The target was a YokE-like PH domain-containing protein from Enterococcaceae.

Target sequence: MFKIAKENKWFNQTYINEIKTKLGHSADSLNLTVSNNPNTWGRQLLFGAFSSLSLRMYNLSLENKGLLFIQRSMKNNQLLLDNSHFINHHEIAEITFKKGLIQNKLIIINNEGKKRVYLCNKKIIGVPWHKESYEKVQACYGN

Starting binder sequence: NEELDEEISKIVYEALDVLYELIVSYLKKRLKEAGDSSEESLDVVYGVAHNVTFLAAGEASKELQALKNQ

All the structures and effects here came from computation, and none was measured by experiment.

Here's the takeaway for our first round, Y13F with S61N: predicted binding improved. On the binder's first helix, Phe13 gave up tyrosine's backbone hydrogen bonds but still lay against the target's Ile102, Lys122 and Lys123. On the second helix, Asn61 added hydrogen bonds to the target backbone from Leu101 to Gln103, plausibly because its amide reached farther than serine's hydroxyl. Both substitutions were carried forward.

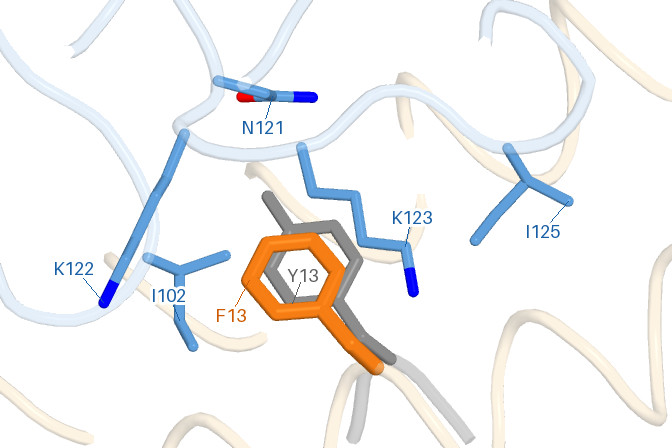
Y13F beside the target's Ile102, Lys122 and Lys123, with the old side chain gray, the new one orange and target residues blue. Here and below, any dashes link polar atoms that lie close in one sampled model; only those that persist from model to model count as bonds in the text.

The computed binding call for V44D, on the second helix, was a loss. Valine had rested against the target's Lys75, while aspartate only grazed it and formed no salt bridge, although the binder's Glu40 picked one up. The nonpolar contact apparently served better, so valine stayed.

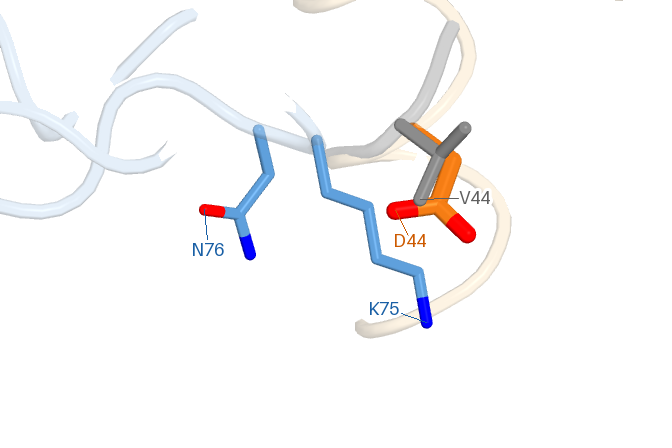
V44D near the target's Lys75 and Asn76.

Next, note that S9E, E21D, G47A and F54Y together were expected to strengthen the complex. Glu9 and Asp21 formed salt bridges with the target's Lys122 and Lys6, respectively, and Ala47 brought a methyl group against its Asn76. Tyr54 kept the ring's place among the target's Ser35, Met57, Asn121 and Ile124, and added hydrogen bonds to Ser35 and the Leu119 backbone. No one change could claim the credit, and all four entered the best design so far.

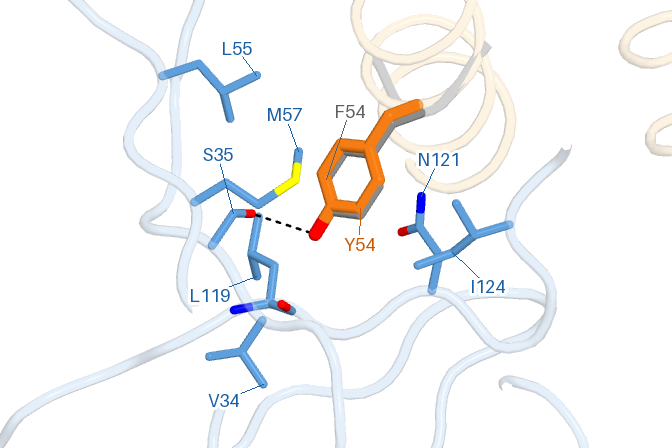
F54Y among the target's Ser35, Met57, Leu119, Asn121 and Ile124.

Let's talk about Y20D with T53R. The pair badly hurt predicted binding and was dropped. The binder's Tyr20 had leaned on the target's Lys6 and Ile125, and its Thr53 had just brushed Ile125. The new complex could not be placed reliably, so we could only suspect that two charges suited the surroundings of that isoleucine poorly.

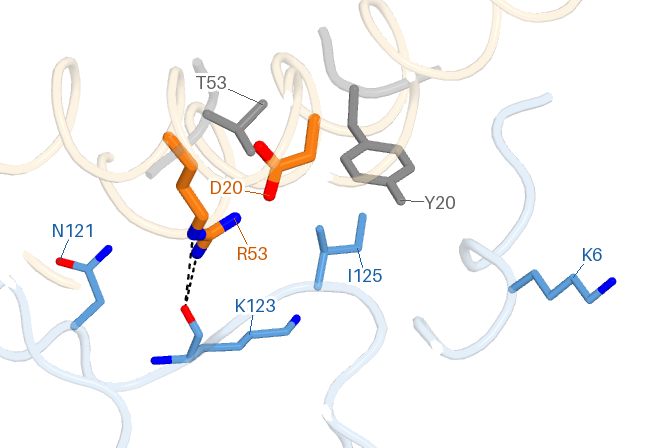
Y20D and T53R with the target's Lys6, Lys123 and Ile125.

Binding was then modelled for E9R, V44F, G58P and N61P, which together hurt it severely. Arg9 gave up the salt bridge to the target's Lys122 and brought a positive charge near its Lys99, while Phe44 hardly reached its Lys75. Pro61 lost asparagine's hydrogen bonds, and since proline cannot donate a helical backbone hydrogen bond, both prolines probably strained the second helix. We kept none of them.

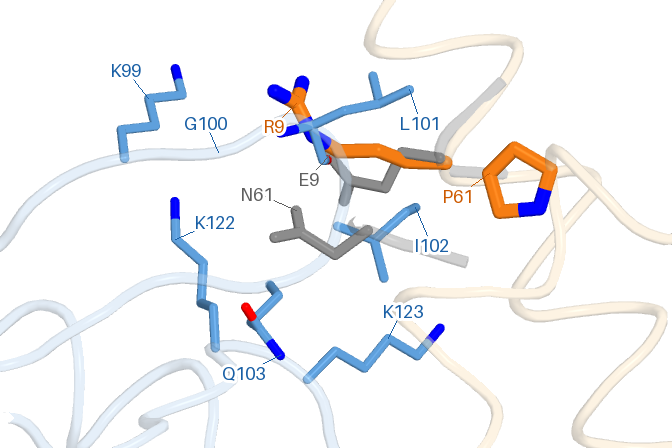
E9R and N61P near the target's Lys99, Leu101, Ile102, Gln103 and Lys122.

With L55V, the binder was predicted to perform like the best design so far. Its leucine, on the second helix, had touched the target's Phe50 and Leu55, and valine met the target's Leu45 instead. One greasy contact seemed to stand in for another, and leucine remained.

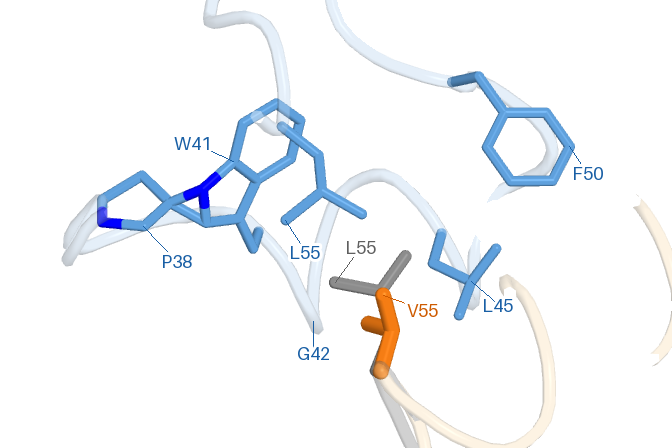
L55V near the target's Leu45, Phe50 and Leu55.

The takeaway for Y20V with K68E was that predicted binding deteriorated sharply, and both were discarded. Val20 still touched the target's Lys6 and Ile125, but the binder lost Leu16's contact with Ile125 and Tyr54's hydrogen bond to Ser35. Binder position 68 had no lasting contact either way, making the missing ring the likelier cause, though a charge reversal can act at a distance.

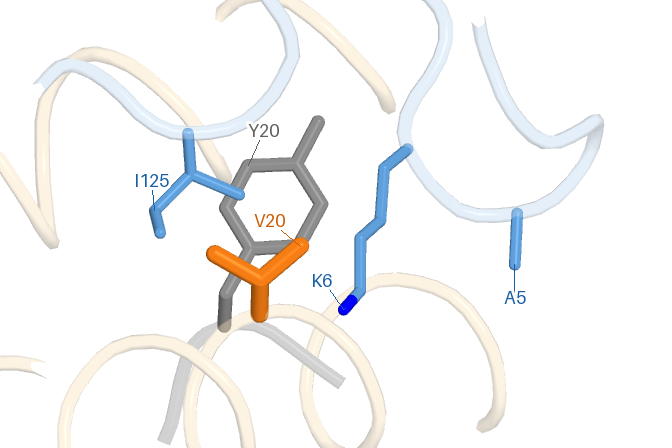
Y20V beside the target's Ala5, Lys6 and Ile125.

For E9A, the computed call was essentially no change. Alanine gave up the salt bridge to the target's Lys122, while the binder's Val12 and Phe13 regained contact with Ile102 and Lys122, respectively. The bridge therefore looked dispensable, perhaps because those neighbors compensated. Glu9 stayed.

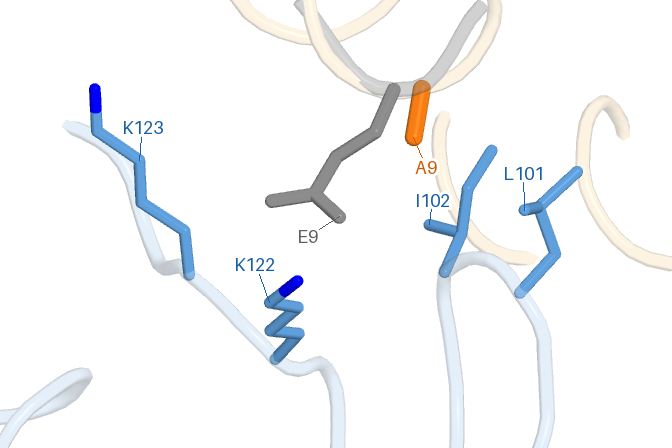
E9A near the target's Leu101, Ile102 and Lys122.

Now note A47N, A57L, N61I and K62Q, which were expected to weaken the complex greatly. No trustworthy arrangement emerged, so only the old contacts could guide us. Isoleucine could not have made Asn61's side-chain hydrogen bonds to the target backbone, and larger residues at binder positions 47 and 57 may have crowded the interface. Lys62 had scarcely met the target. The set was dropped.

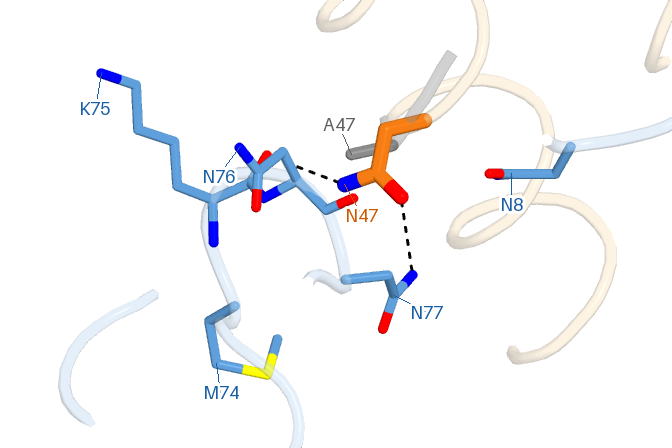
A47N with the target's Met74, Lys75, Asn76 and Asn77.

Let's turn to L55K, which left predicted binding about the same. Lysine lost the contact with the target's Phe50 but still lay against the target's Leu55, presumably through its hydrocarbon stem. Having accepted both valine and lysine, this position looked tolerant, and we stayed with leucine.

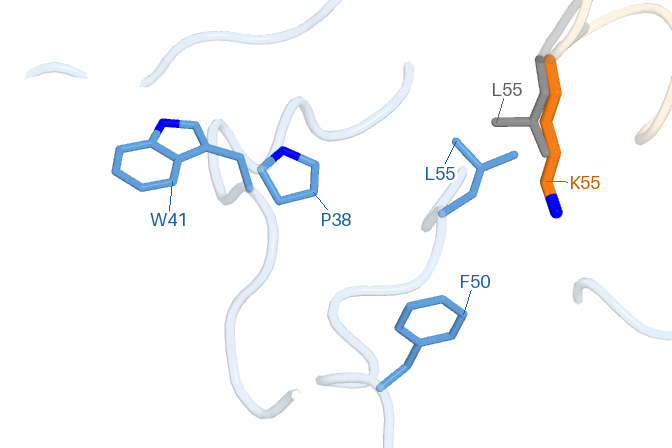
L55K near the target's Trp41, Phe50 and Leu55.

Binding was computed for Y20L, Y54F, E59M and K62L, and the combination hurt it. Leu20 kept its contacts with the target's Lys6 and Ile125, but Phe54 lost the hydrogen bonds to its Ser35, Leu119 and Asn121. Met59 and Leu62 offered almost no contact in return. The result fitted a useful role for either tyrosine without separating them, and all four substitutions were set aside.

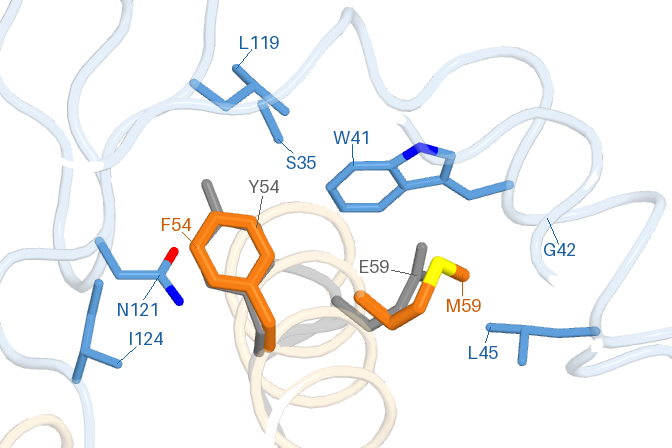
Y54F and E59M with the target's Ser35, Trp41, Leu119 and Asn121.

With H50V, the binder was predicted to outperform the best design so far. Histidine, midway along the second helix, had contacted the target's Phe11, Met57 and Ile124. Valine kept Phe11 and met Asn8, while the binder's Tyr20 reached the target's Gly126. A compact nonpolar group may have been easier to bury here than a polar ring. Val50 was carried forward.

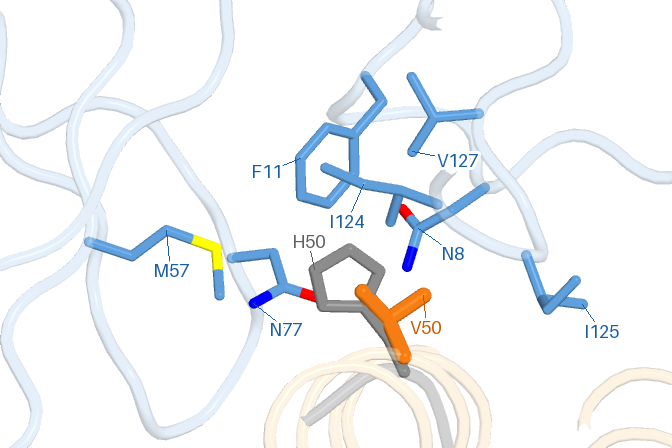
H50V among the target's Asn8, Phe11, Met57 and Ile124.

Here's the takeaway for F13A, Y20Q, D21N and Y46L: modelled binding deteriorated. Ala13 lost the ring's contacts with the target's Ile102 and Lys123, and neutral Asn21 lost the salt bridge to its Lys6. Gln20 found hydrogen bonds to the target backbone and Leu46 met its Asn8, but the binder shifted position. Those gains apparently could not offset the losses, and none of the changes was kept.

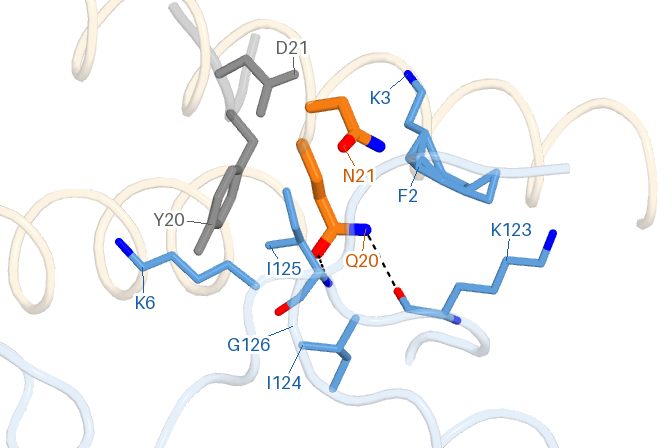
Y20Q and D21N near the target's Lys6, Lys123, Ile124 and Ile125.

The predicted call for L55W with E59H was a loss. Trp55 reached the target's Trp41 as well as the target's Leu55, while His59 lost glutamate's contact with Trp41. Either tryptophan's bulk or the missing glutamate could have been responsible, and the contacts did not settle which. The pair was rejected.

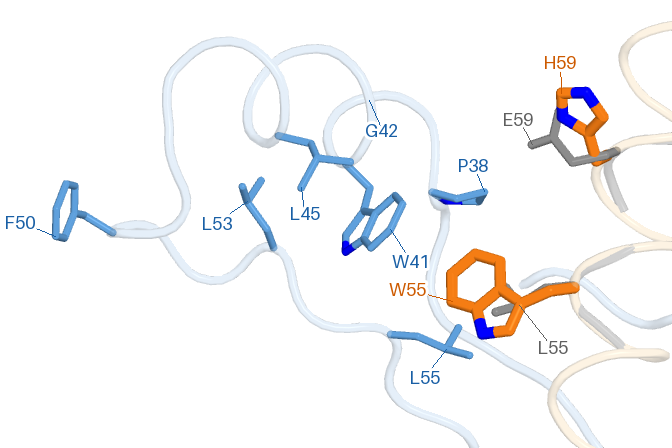
L55W and E59H near the target's Trp41, Phe50 and Leu55.

Note that A57G was expected to strengthen the complex. Alanine and glycine alike only skimmed the target's Ile102 and Asn121, but the binder's Phe13 regained contact with Lys122, and its Asn61 recovered a hydrogen bond to the Leu101 backbone. Glycine usually costs a helix some stability, yet removing the methyl may have let the neighbors settle closer. Gly57 joined the best design so far.

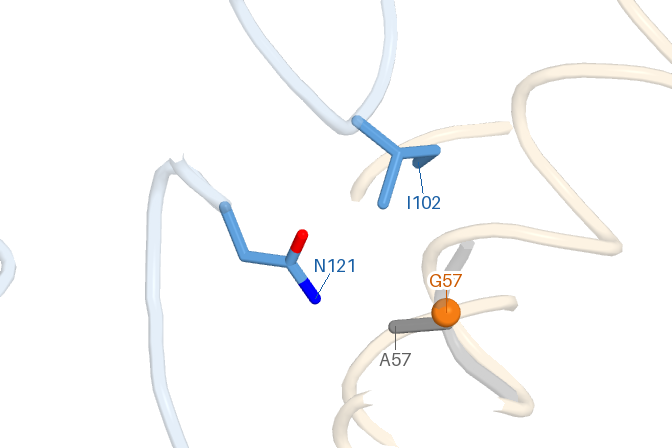
A57G beside the target's Ile102 and Asn121.

Let's talk about F13Y with A47N. This pair hurt predicted binding and was not kept. Tyr13 hydrogen-bonded to the target backbone at Ile102 and Lys123 but lost contact with Lys122. Asn47 bonded to the target's Met74, Lys75 and Asn77, while the binder's Asn51 lost its hold on Met74. The asparagines may have competed, and new hydrogen bonds need not repay the cost of stripping water from polar groups.

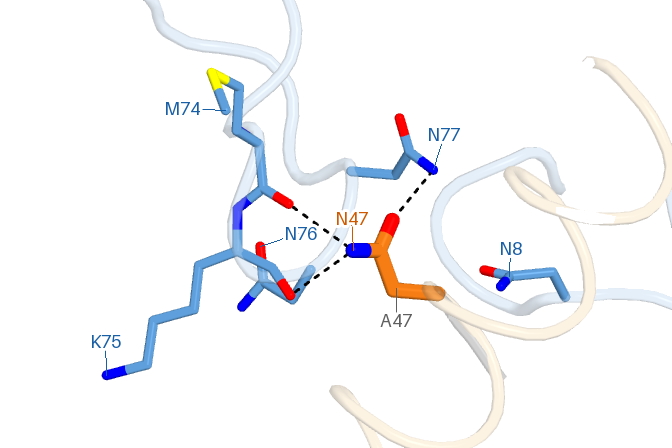
A47N among the target's Met74, Lys75, Asn76 and Asn77.

The best design overall carried S9E, Y13F, E21D, G47A, H50V, F54Y, A57G and S61N. It was predicted to bind far better than the start, with a confidently modelled interface.

Final binder sequence: NEELDEEIEKIVFEALDVLYDLIVSYLKKRLKEAGDSSEESLDVVYAVAVNVTYLAGGEANKELQALKNQ

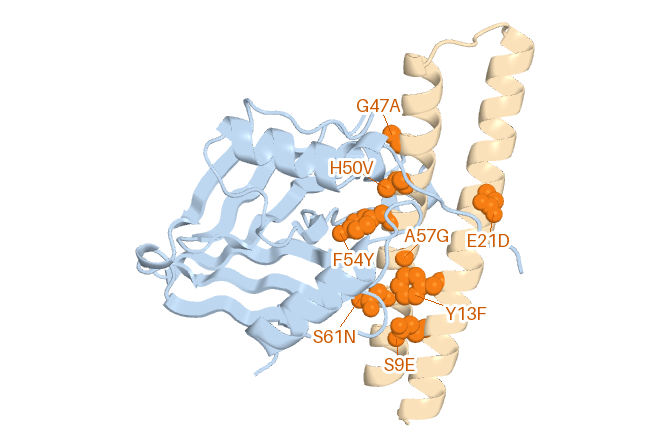
The whole final complex, with the target pale blue, the binder pale orange and the side chains that differ from the start as orange spheres.

So what did this target want? On the binder's first helix, the predictions favored phenylalanine at 13 against the target's Ile102, Lys122 and Lys123, and tyrosine at 20 against its Lys6 and Ile125, though neither position was varied alone. Acidic residues at binder positions 17, 21, 39 and 43 paired with the target's Lys6 and Lys9, while the salt bridge from position 9 appeared optional.

On the second helix, single substitutions supported valine over aspartate at 44, valine over histidine at 50 and glycine over alanine at 57. Grouped changes pointed to alanine at 47, tyrosine at 54 for both packing and hydrogen bonding, and asparagine at 61 to engage the target backbone from Leu101 to Gln103. Binder position 55 accepted leucine, valine or lysine.

With the caution due to changes made in groups, the predictions argued against removing the rings at binder positions 13 and 20, putting prolines in the second helix, adding positive charge near the target's lysines, and enlarging the small residues at 47 and 57.